Interviewer: The target is a DUF370 domain-containing protein from a Bacillota bacterium.

Its sequence is: MFLHVGAEVSVCGEDIIGIFDYRLFKSESFQEFLAFSRWTSEIITLEGATKSIVISDGKIYLTPVTPSTLVRRWRRGREEAAWN

The starting nanobody, numbered sequentially along its chain, is: QVQLQESGGGLVQAGGSLRLSCAASGNISSIYEMGWYRQAPGKERELVASIFSGGSTGYADSVKGRFTISRDNAKNTVYLQMNSLKPEDTAVYYCAAFSLSDLESGGGTSNYFNYWGQGTQVTVSS

Predicted structure:
């Protein structure tokens, strides 16, 4: 199952660790997280004003899609997979 | 717009030390992270150290314990102190910066680090 995170980018739903509001950038604890995790993760900036941070295994996406939209897409994908 | 100017490169014997400087000017209040990349001939550019506006730092495994990144806020300058240098540290070193205001406005590029210096050569002789 894949989650569309913006532009033409889709992320394997099983790899998603979390979906966060972009204002997380302003916290010092998030800077500490990036200071450690950037060495095992690629930061990918999608075009447009960033609204969400999607943290996945090996990648961190900065996306213009809102957190509520991404969560709704993610829940719909899981529900459809459960029917199979 | 941010301008970055590197200095401090040069020739040094193995085991020696150098300190690189990167002076930032222009719209510096929105800089979120600054980093040092290096590129040896025929190799891909790699991030070796970075420092965030809040002071958090990170290092590539290949330089941990030998390199230290620091910032002087009064001078808007980031330093890379390189100790115990090895011939494999020979590369062009680039300063790079990421501005949070570009992220929020959508006016930034597709690359995370969107401001770059011209590079300074570091050569470590055996």
């Amino acid at each position: 199952m894949f989650l569309h995170v913006g532009a033409e980018v889709s992320v394997c739903g099983e790899d998603i660790i979390g979906i966060f509001d972009y204002r997380l950038f302003k916290s010092e604890s998030f800077q500490e997280f990036l200071a450690f995790s950037r060495w095992t993760s690629e930061i990918i900036t999608l075009e447009g004003a960033t609204k969400s941070i999607v943290i996945s295994d090996g990648k961190i996406y900065l996306t213009p899609v809102t957190p509520s939209t991404l969560v709704r897409r993610w829940r719909r994908g899981r529900e459809e997979a459960a029917w199979n | 717009q941010v301008q970055l100017q590197e200095s401090g490169g040069g020739l040094v014997q193995a085991g020696g030390s150098l300190r690189l400087s990167c002076a930032a000017s222009g719209n510096i209040s929105s800089i979120y992270e600054m980093g040092w990349y290096r590129q040896a001939p025929g190799k891909e550019r790699e991030l070796v150290a970075s420092i965030f506006s809040g002071g958090s730092t990170g290092y590539a495994d290949s330089v941990k314990g030998r390199f230290t990144i620091s910032r002087d806020n009064a001078k808007n300058t980031v330093y890379l102190q390189m100790n115990s240098l090895k011939p494999e540290d020979t590369a062009v070193y680039y300063c790079a910066a990421f501005s949070l205001s570009d992220l929020e406005s959508g006016g930034g590029t597709s690359n995370y680090f969107n401001y770059w210096g011209q590079g300074t050569q570091v050569t470590v002789s055996s």

Designer: All the structures and changes in binding here are predictions, not measurements.

Interviewer: How does the F52Y substitution alter the binder's interaction with the target?

Designer: It leaves the predicted interaction about the same. The binder's Phe52, in CDR2, rests against Gln31, Leu34 and Ala35 on a target helix, and tyrosine keeps those contacts. Some contacts elsewhere rearrange, but the shared aromatic ring seems to do the same job with or without a hydroxyl. Phe52 stays.

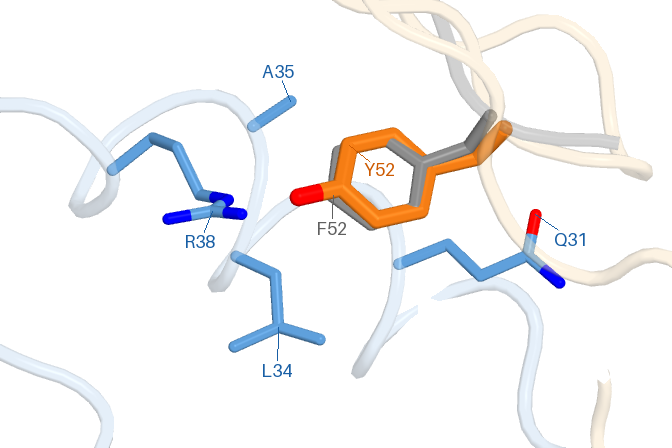
F52Y beside target Gln31, Leu34, Ala35 and Arg38, with the old side chain gray, the new one orange and target residues blue. Here and below, any dashes link polar atoms that lie close in one sampled model; the text goes by what most predictions agree on, which may be fewer bonds.

Interviewer: Does E104Y improve binding to the target?

Designer: No, it's predicted to be roughly neutral. Glu104 in the binder's CDR3 lies against target Tyr22 and forms a salt bridge with target Lys26. Tyrosine gives up both and only grazes target Ala49, which suggests that those contacts contribute little overall. The substitution isn't kept.

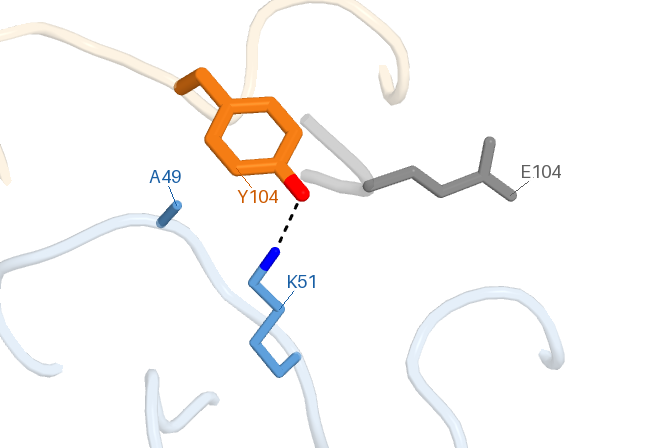
E104Y near target Ala49 and Lys51, with the old binder superimposed on the new pose.

Interviewer: What does F52K do to the binder's affinity?

Designer: It lowers predicted affinity sharply. The variant can't be placed on the target with confidence, so there are no new contacts to read. My inference is that a flexible, charged lysine is a poor replacement for a flat ring against target Gln31, Leu34 and Ala35.

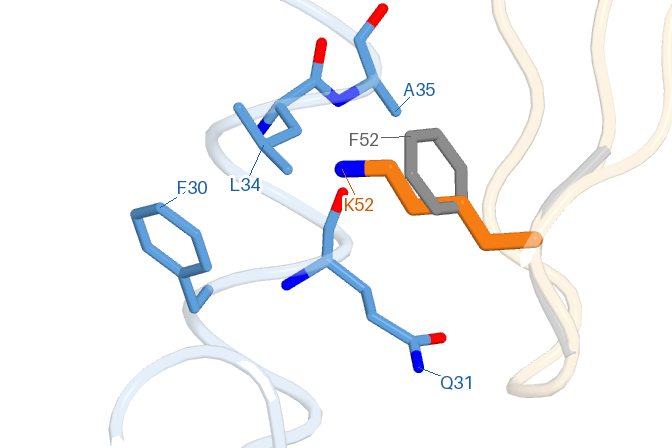
F52K laid onto the earlier design's pose, near target Phe30, Gln31, Leu34 and Ala35.

Interviewer: Tell me what S56P does to affinity.

Designer: It leaves computed affinity essentially unchanged. The binder's Ser56, in CDR2, just brushes target Gln31, Glu32 and Ala35. Proline sits more snugly against the first two, but the closer contact brings no evident benefit, so serine stays.

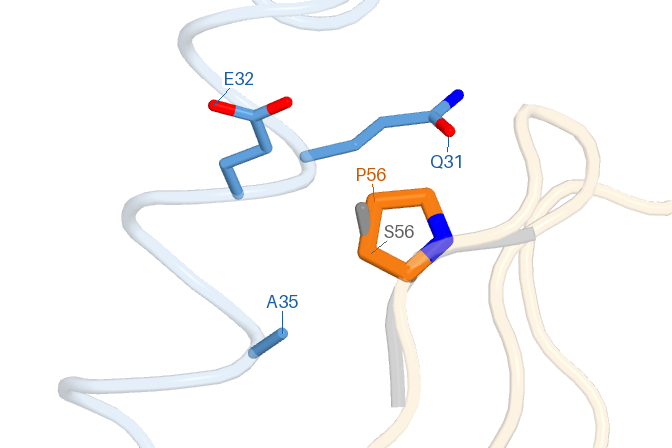
S56P with target Gln31, Glu32 and Ala35.

Interviewer: How does E33A alter the interaction?

Designer: The predicted interaction is greatly diminished. Glu33 in the binder's CDR1 forms a salt bridge with target Arg38. Alanine has neither the charge nor the reach for that, and no reliable binding arrangement emerges. This charge pair probably helps anchor the nanobody.

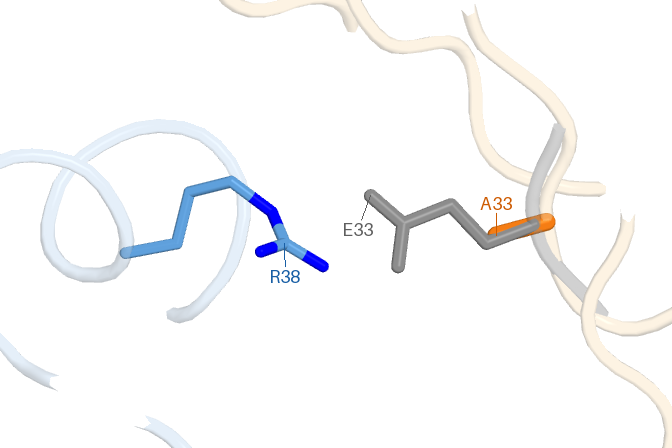
E33A laid onto the earlier design's pose, beside target Arg38.

Interviewer: Does G54H improve binding?

Designer: No, the prediction is about even. The binder's Gly54, in CDR2, hydrogen-bonds to target Gln31 through its backbone, so the bond can survive a change of side chain. Histidine keeps it and also leans on that glutamine, without a clear gain. It isn't carried forward.

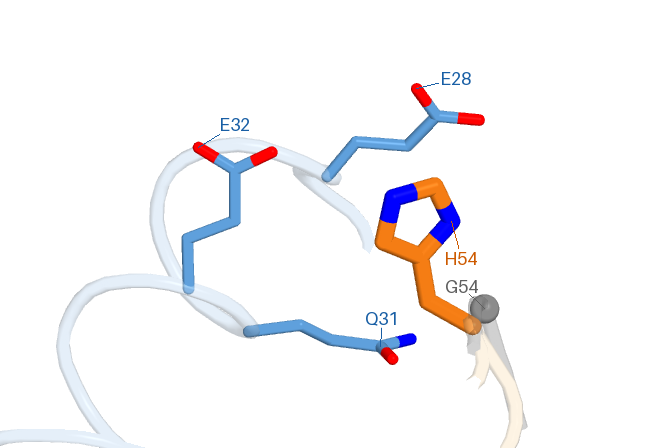
G54H with target Glu28, Gln31 and Glu32.

Interviewer: What does F52S do to affinity?

Designer: It lowers the modelled affinity. Serine trades the ring's contacts with target Gln31, Leu34 and Ala35 for a hydrogen bond to target Glu32. Elsewhere, the binder gains contacts with target Ala35, Arg38 and Trp39, but its Gly54 loses the bond to target Gln31 and its Leu103 stops pressing on target Thr50. The gains apparently can't make up for the missing aromatic surface.

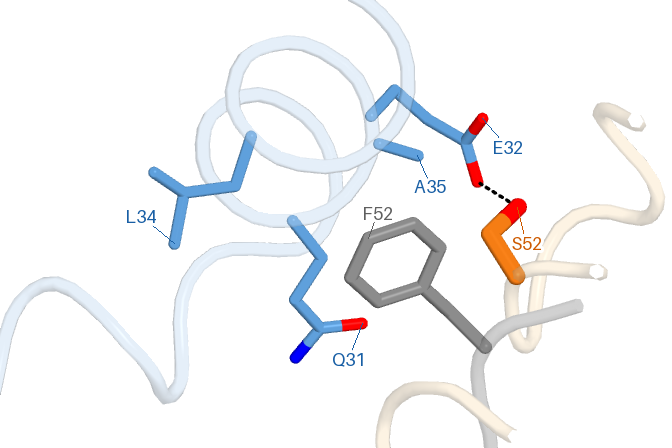
F52S with target Gln31, Glu32, Leu34 and Ala35.

Interviewer: Tell me what F52I does to affinity.

Designer: It's predicted to lower it a great deal. Where Phe52 covers the target helix, the isoleucine variant has no dependable pose, so contacts can't explain the size of the drop. Isoleucine is hydrophobic yet fares worse than serine, which suggests that shape matters here and that a branched side chain fits poorly.

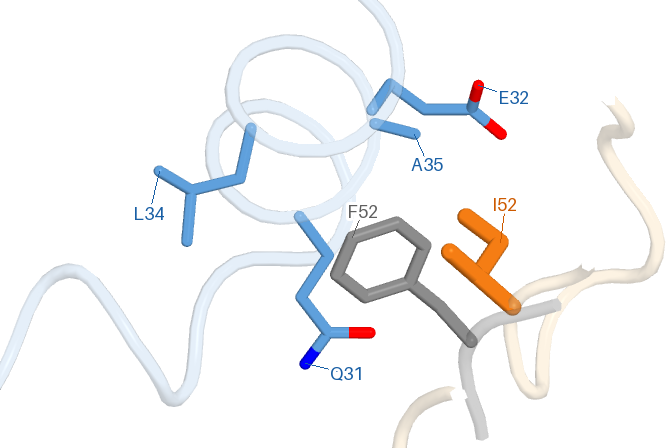
F52I with target Gln31, Glu32, Leu34 and Ala35.

Interviewer: How does G58W change the interaction?

Designer: Its computed strength is about the same. Gly58 in the binder's CDR2 hardly reaches the target, whereas tryptophan lies against target Ala35, Arg38 and Trp39. However, the binder's framework residues Leu47 and Ala60 lose their packing with Trp39, and its Phe113 loses Arg38. The large ring seems to exchange one set of contacts for another, and glycine stays.

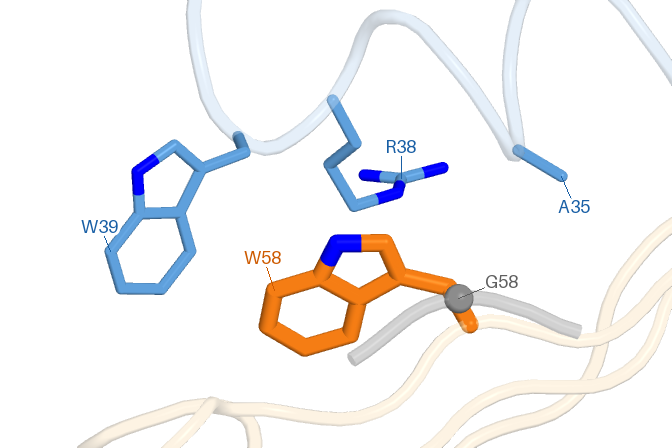
G58W with target Ala35, Arg38 and Trp39.

Interviewer: Does Y112S improve binding?

Designer: No, it makes predicted binding much worse. The binder's Tyr112, in CDR3, sits against Ile43 on a target strand. Serine loses that contact and only skims target Arg38 and Thr45. It is probably too short to cover the hydrophobic surface that tyrosine reaches.

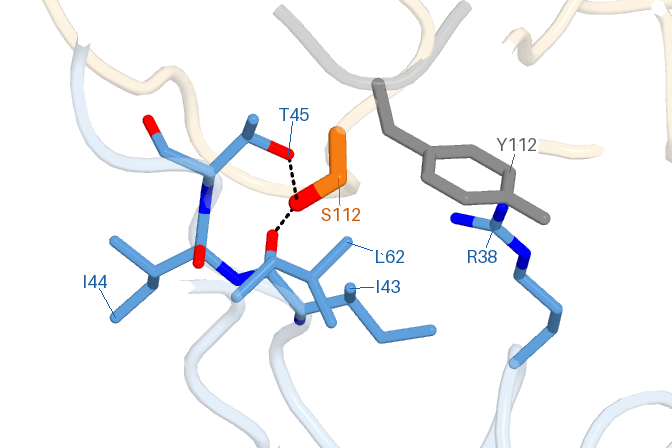
Y112S with target Arg38, Ile43, Ile44, Thr45 and Leu62.

Interviewer: What does S50F do to affinity?

Designer: Nothing meaningful; predicted affinity holds steady. Ser50 in the binder's CDR2 makes only glancing contact with target Arg38 and Trp39. Phenylalanine settles against both and against target Ala35, but extra bulk over this helix seems to offer little. Serine stays.

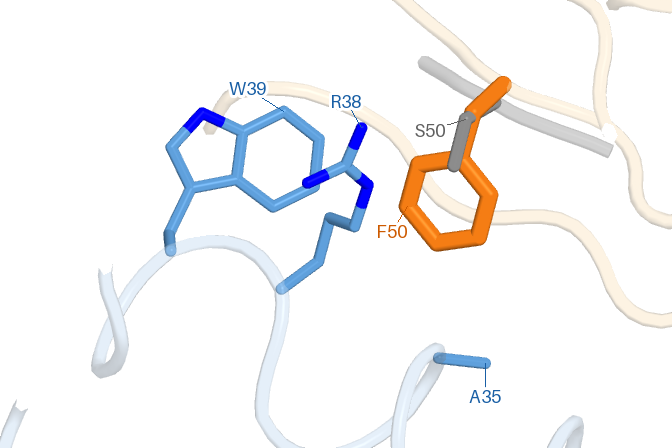
S50F with target Ala35, Arg38 and Trp39.

Interviewer: Tell me what Y112M does to affinity.

Designer: It lowers the expected affinity. Methionine keeps tyrosine's contact with target Ile43 and adds target Phe25 and Leu62, so the contacts alone don't explain the loss. Perhaps a flexible chain supports this part of CDR3 less well than tyrosine does. The starting nanobody remains the best design so far.

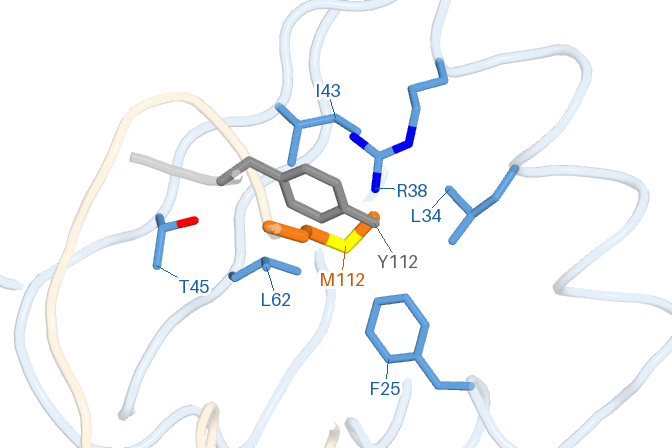
Y112M with target Phe25, Leu34, Arg38, Ile43, Thr45 and Leu62.

Interviewer: How does L103R alter the interaction?

Designer: The predicted interaction is enhanced, and this becomes the best design so far. Leu103 in the binder's CDR3 lies against target Phe25 and Thr50, with a backbone-to-backbone hydrogen bond to the latter. Arginine instead rests on target Thr45 and Gly48, without forming a salt bridge.

Around it, binder Phe98 gains contact with target Leu62, and the backbones of binder Gly106 and Gly107 hydrogen-bond to target Glu47, while binder Glu104 leaves target Tyr22. The benefit may come from CDR3 resettling along the target's strand and loop. L103R is carried forward.

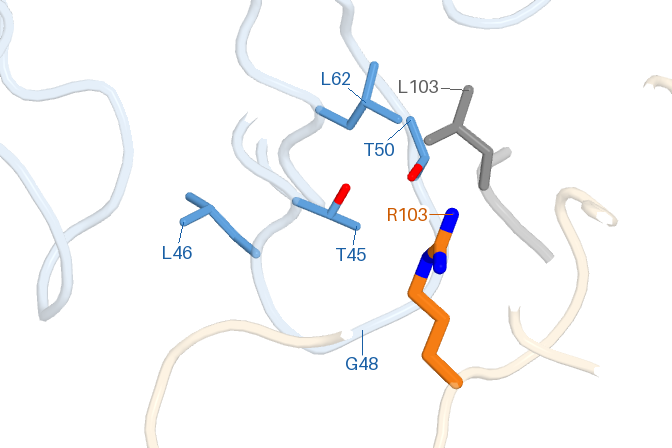
L103R near target Thr45, Leu46, Gly48, Thr50 and Leu62, with the old binder superimposed on the new pose.

Interviewer: Does adding Y112N improve binding?

Designer: No, modelled binding is far worse. In the best design so far, binder Tyr112 contacts both Ile43 and Leu62 of the target. Asparagine merely brushes target Arg38, Ile43 and Thr45, and a short polar amide probably suits this patch poorly. Binder Asn111 gains a backbone bond to target Ile43, but losses elsewhere include the bond from binder Gly106 to target Glu47.

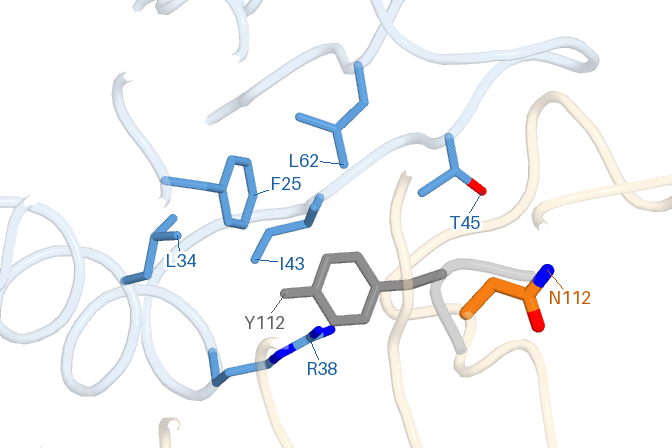
Y112N with target Phe25, Leu34, Arg38, Ile43, Thr45 and Leu62.

Interviewer: What does S56L do to affinity?

Designer: It lowers it, according to the prediction. The binder's Ser56 now rests against target Glu32, and leucine keeps that contact while adding target Ala35. The contacts give no clear reason for the decline, though a larger greasy side chain may be unwelcome beside a charged glutamate.

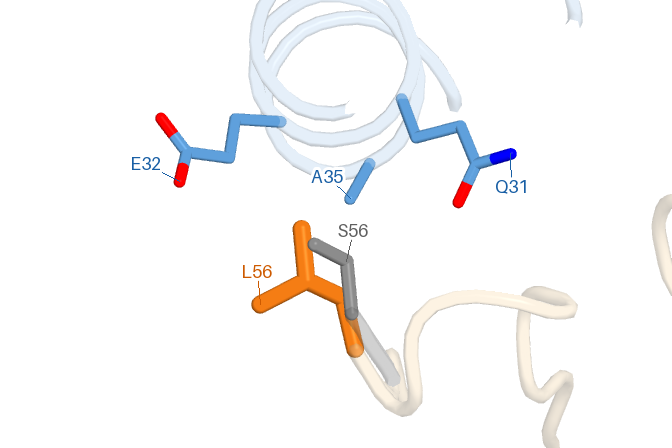
S56L with target Gln31, Glu32 and Ala35.

Interviewer: Tell me what Y112P does to affinity.

Designer: It lowers computed affinity steeply. Tyrosine's packing with target Ile43 and Leu62 gives way to faint contact with target Arg38, Ile43 and Thr45. The binder also loses contacts with target Lys26, Glu47 and Gly48. Proline lacks tyrosine's reach and restricts the backbone, and either could contribute.

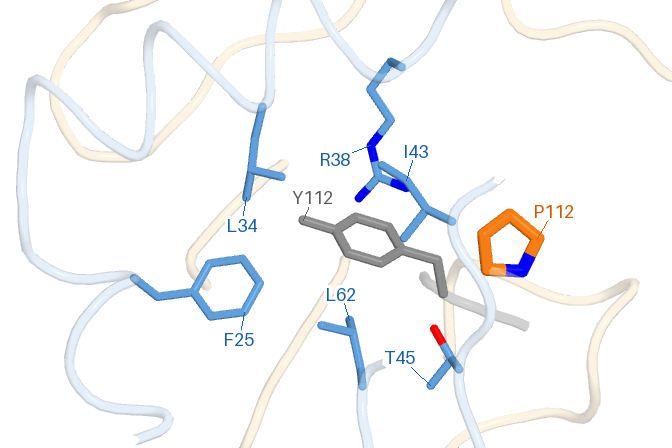
Y112P with target Phe25, Leu34, Arg38, Ile43, Thr45 and Leu62.

Interviewer: How does F98R alter the interaction?

Designer: The modelled interaction is diminished. Phe98 in the binder's CDR3 nestles against target Phe25 and Leu62, while arginine instead hydrogen-bonds to target Thr50. Binder Tyr32 also loses its packing with Phe25, and CDR3 loses contacts with target Glu47 and Gly48. That nonpolar patch appears to prefer a ring to a charged group.

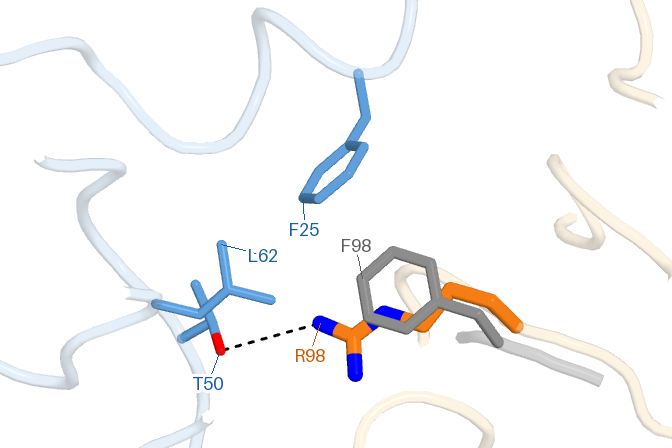
F98R with target Phe25, Thr50 and Leu62.

Interviewer: Does Y112F improve binding?

Designer: No, predicted binding is much worse. Phenylalanine keeps target Leu62 but loses target Ile43, and the pose shifts. Binder Thr109 and Asn111 find contacts around target Ala49 and Thr50, while binder Phe98 comes away from target Phe25 and Leu62. Only a hydroxyl has been removed, so it seems to matter, although no hydrogen bond from it is identified to explain why.

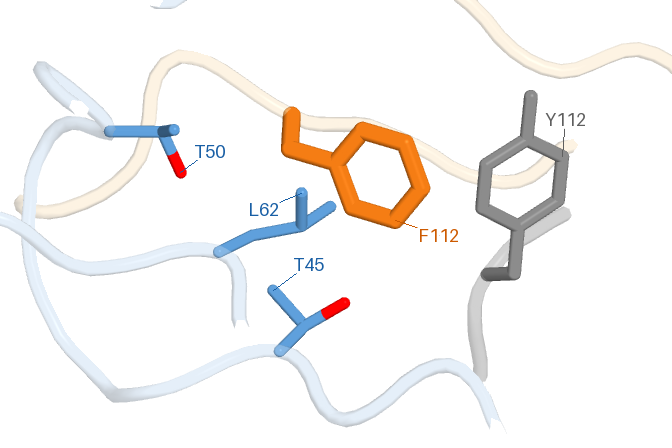
Y112F near target Thr45, Thr50 and Leu62, with the old binder superimposed on the new pose.

Interviewer: What does L100G do to affinity?

Designer: It raises predicted affinity, and the substitution is kept. Leu100 in the binder's CDR3 lies against target Phe25 and Thr50. Glycine gives that up, but its backbone hydrogen-bonds to target Tyr22 and to the backbone of Thr50. Binder Tyr32 and Phe98 also close onto Tyr22, while binder Gly106 loses its bond to target Glu47. Removing the side chain plausibly gives the loop the room and flexibility to fit more closely.

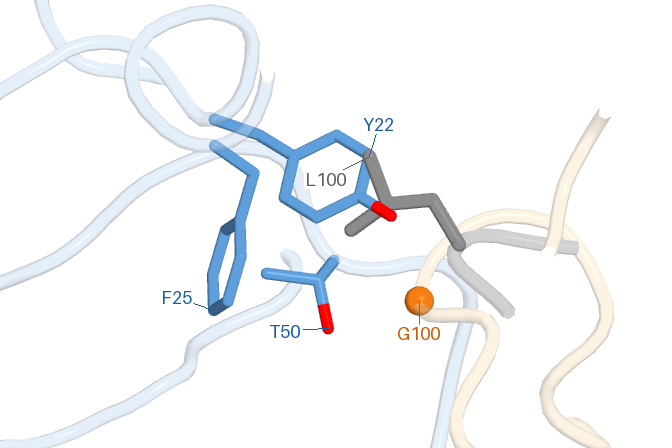
L100G with target Tyr22, Phe25 and Thr50.

Interviewer: Which design comes out best overall?

Designer: The one carrying L100G+L103R. It is predicted to bind far better than the starting nanobody, and its interface is modelled with confidence.

Its sequence is: QVQLQESGGGLVQAGGSLRLSCAASGNISSIYEMGWYRQAPGKERELVASIFSGGSTGYADSVKGRFTISRDNAKNTVYLQMNSLKPEDTAVYYCAAFSGSDRESGGGTSNYFNYWGQGTQVTVSS

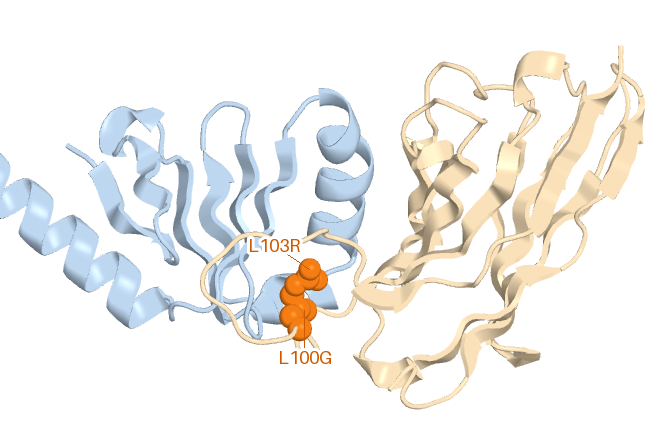
The whole final complex, with the target pale blue, the binder pale orange and the L100G+L103R positions shown as orange spheres.

Interviewer: What does this target want from a binder?

Designer: On the target's helical surface, the predictions favor glutamate at binder position 33 to pair with target Arg38, and phenylalanine or tyrosine at 52 to cover target Gln31, Leu34 and Ala35. In the binder's CDR3, they favor Phe98 against target Tyr22, Phe25 and Leu62, and specifically tyrosine at 112 against target Ile43 and Leu62.

They also favor glycine at binder position 100 and arginine at 103, with the glycine tried only alongside the arginine. In that design, the CDR3 backbone makes hydrogen bonds along target Thr45, Glu47, Gly48 and Thr50, so the loop's path appears to matter as well as its side chains.

As for what to avoid in the binder, the predictions argue against alanine at 33, lysine, isoleucine or serine at 52, leucine at 56, arginine at 98, and every replacement tried at 112, even phenylalanine. Rings added at 50, 54 or 58 are tolerated, as are proline at 56 and tyrosine at 104, but none improves predicted binding over the starting design.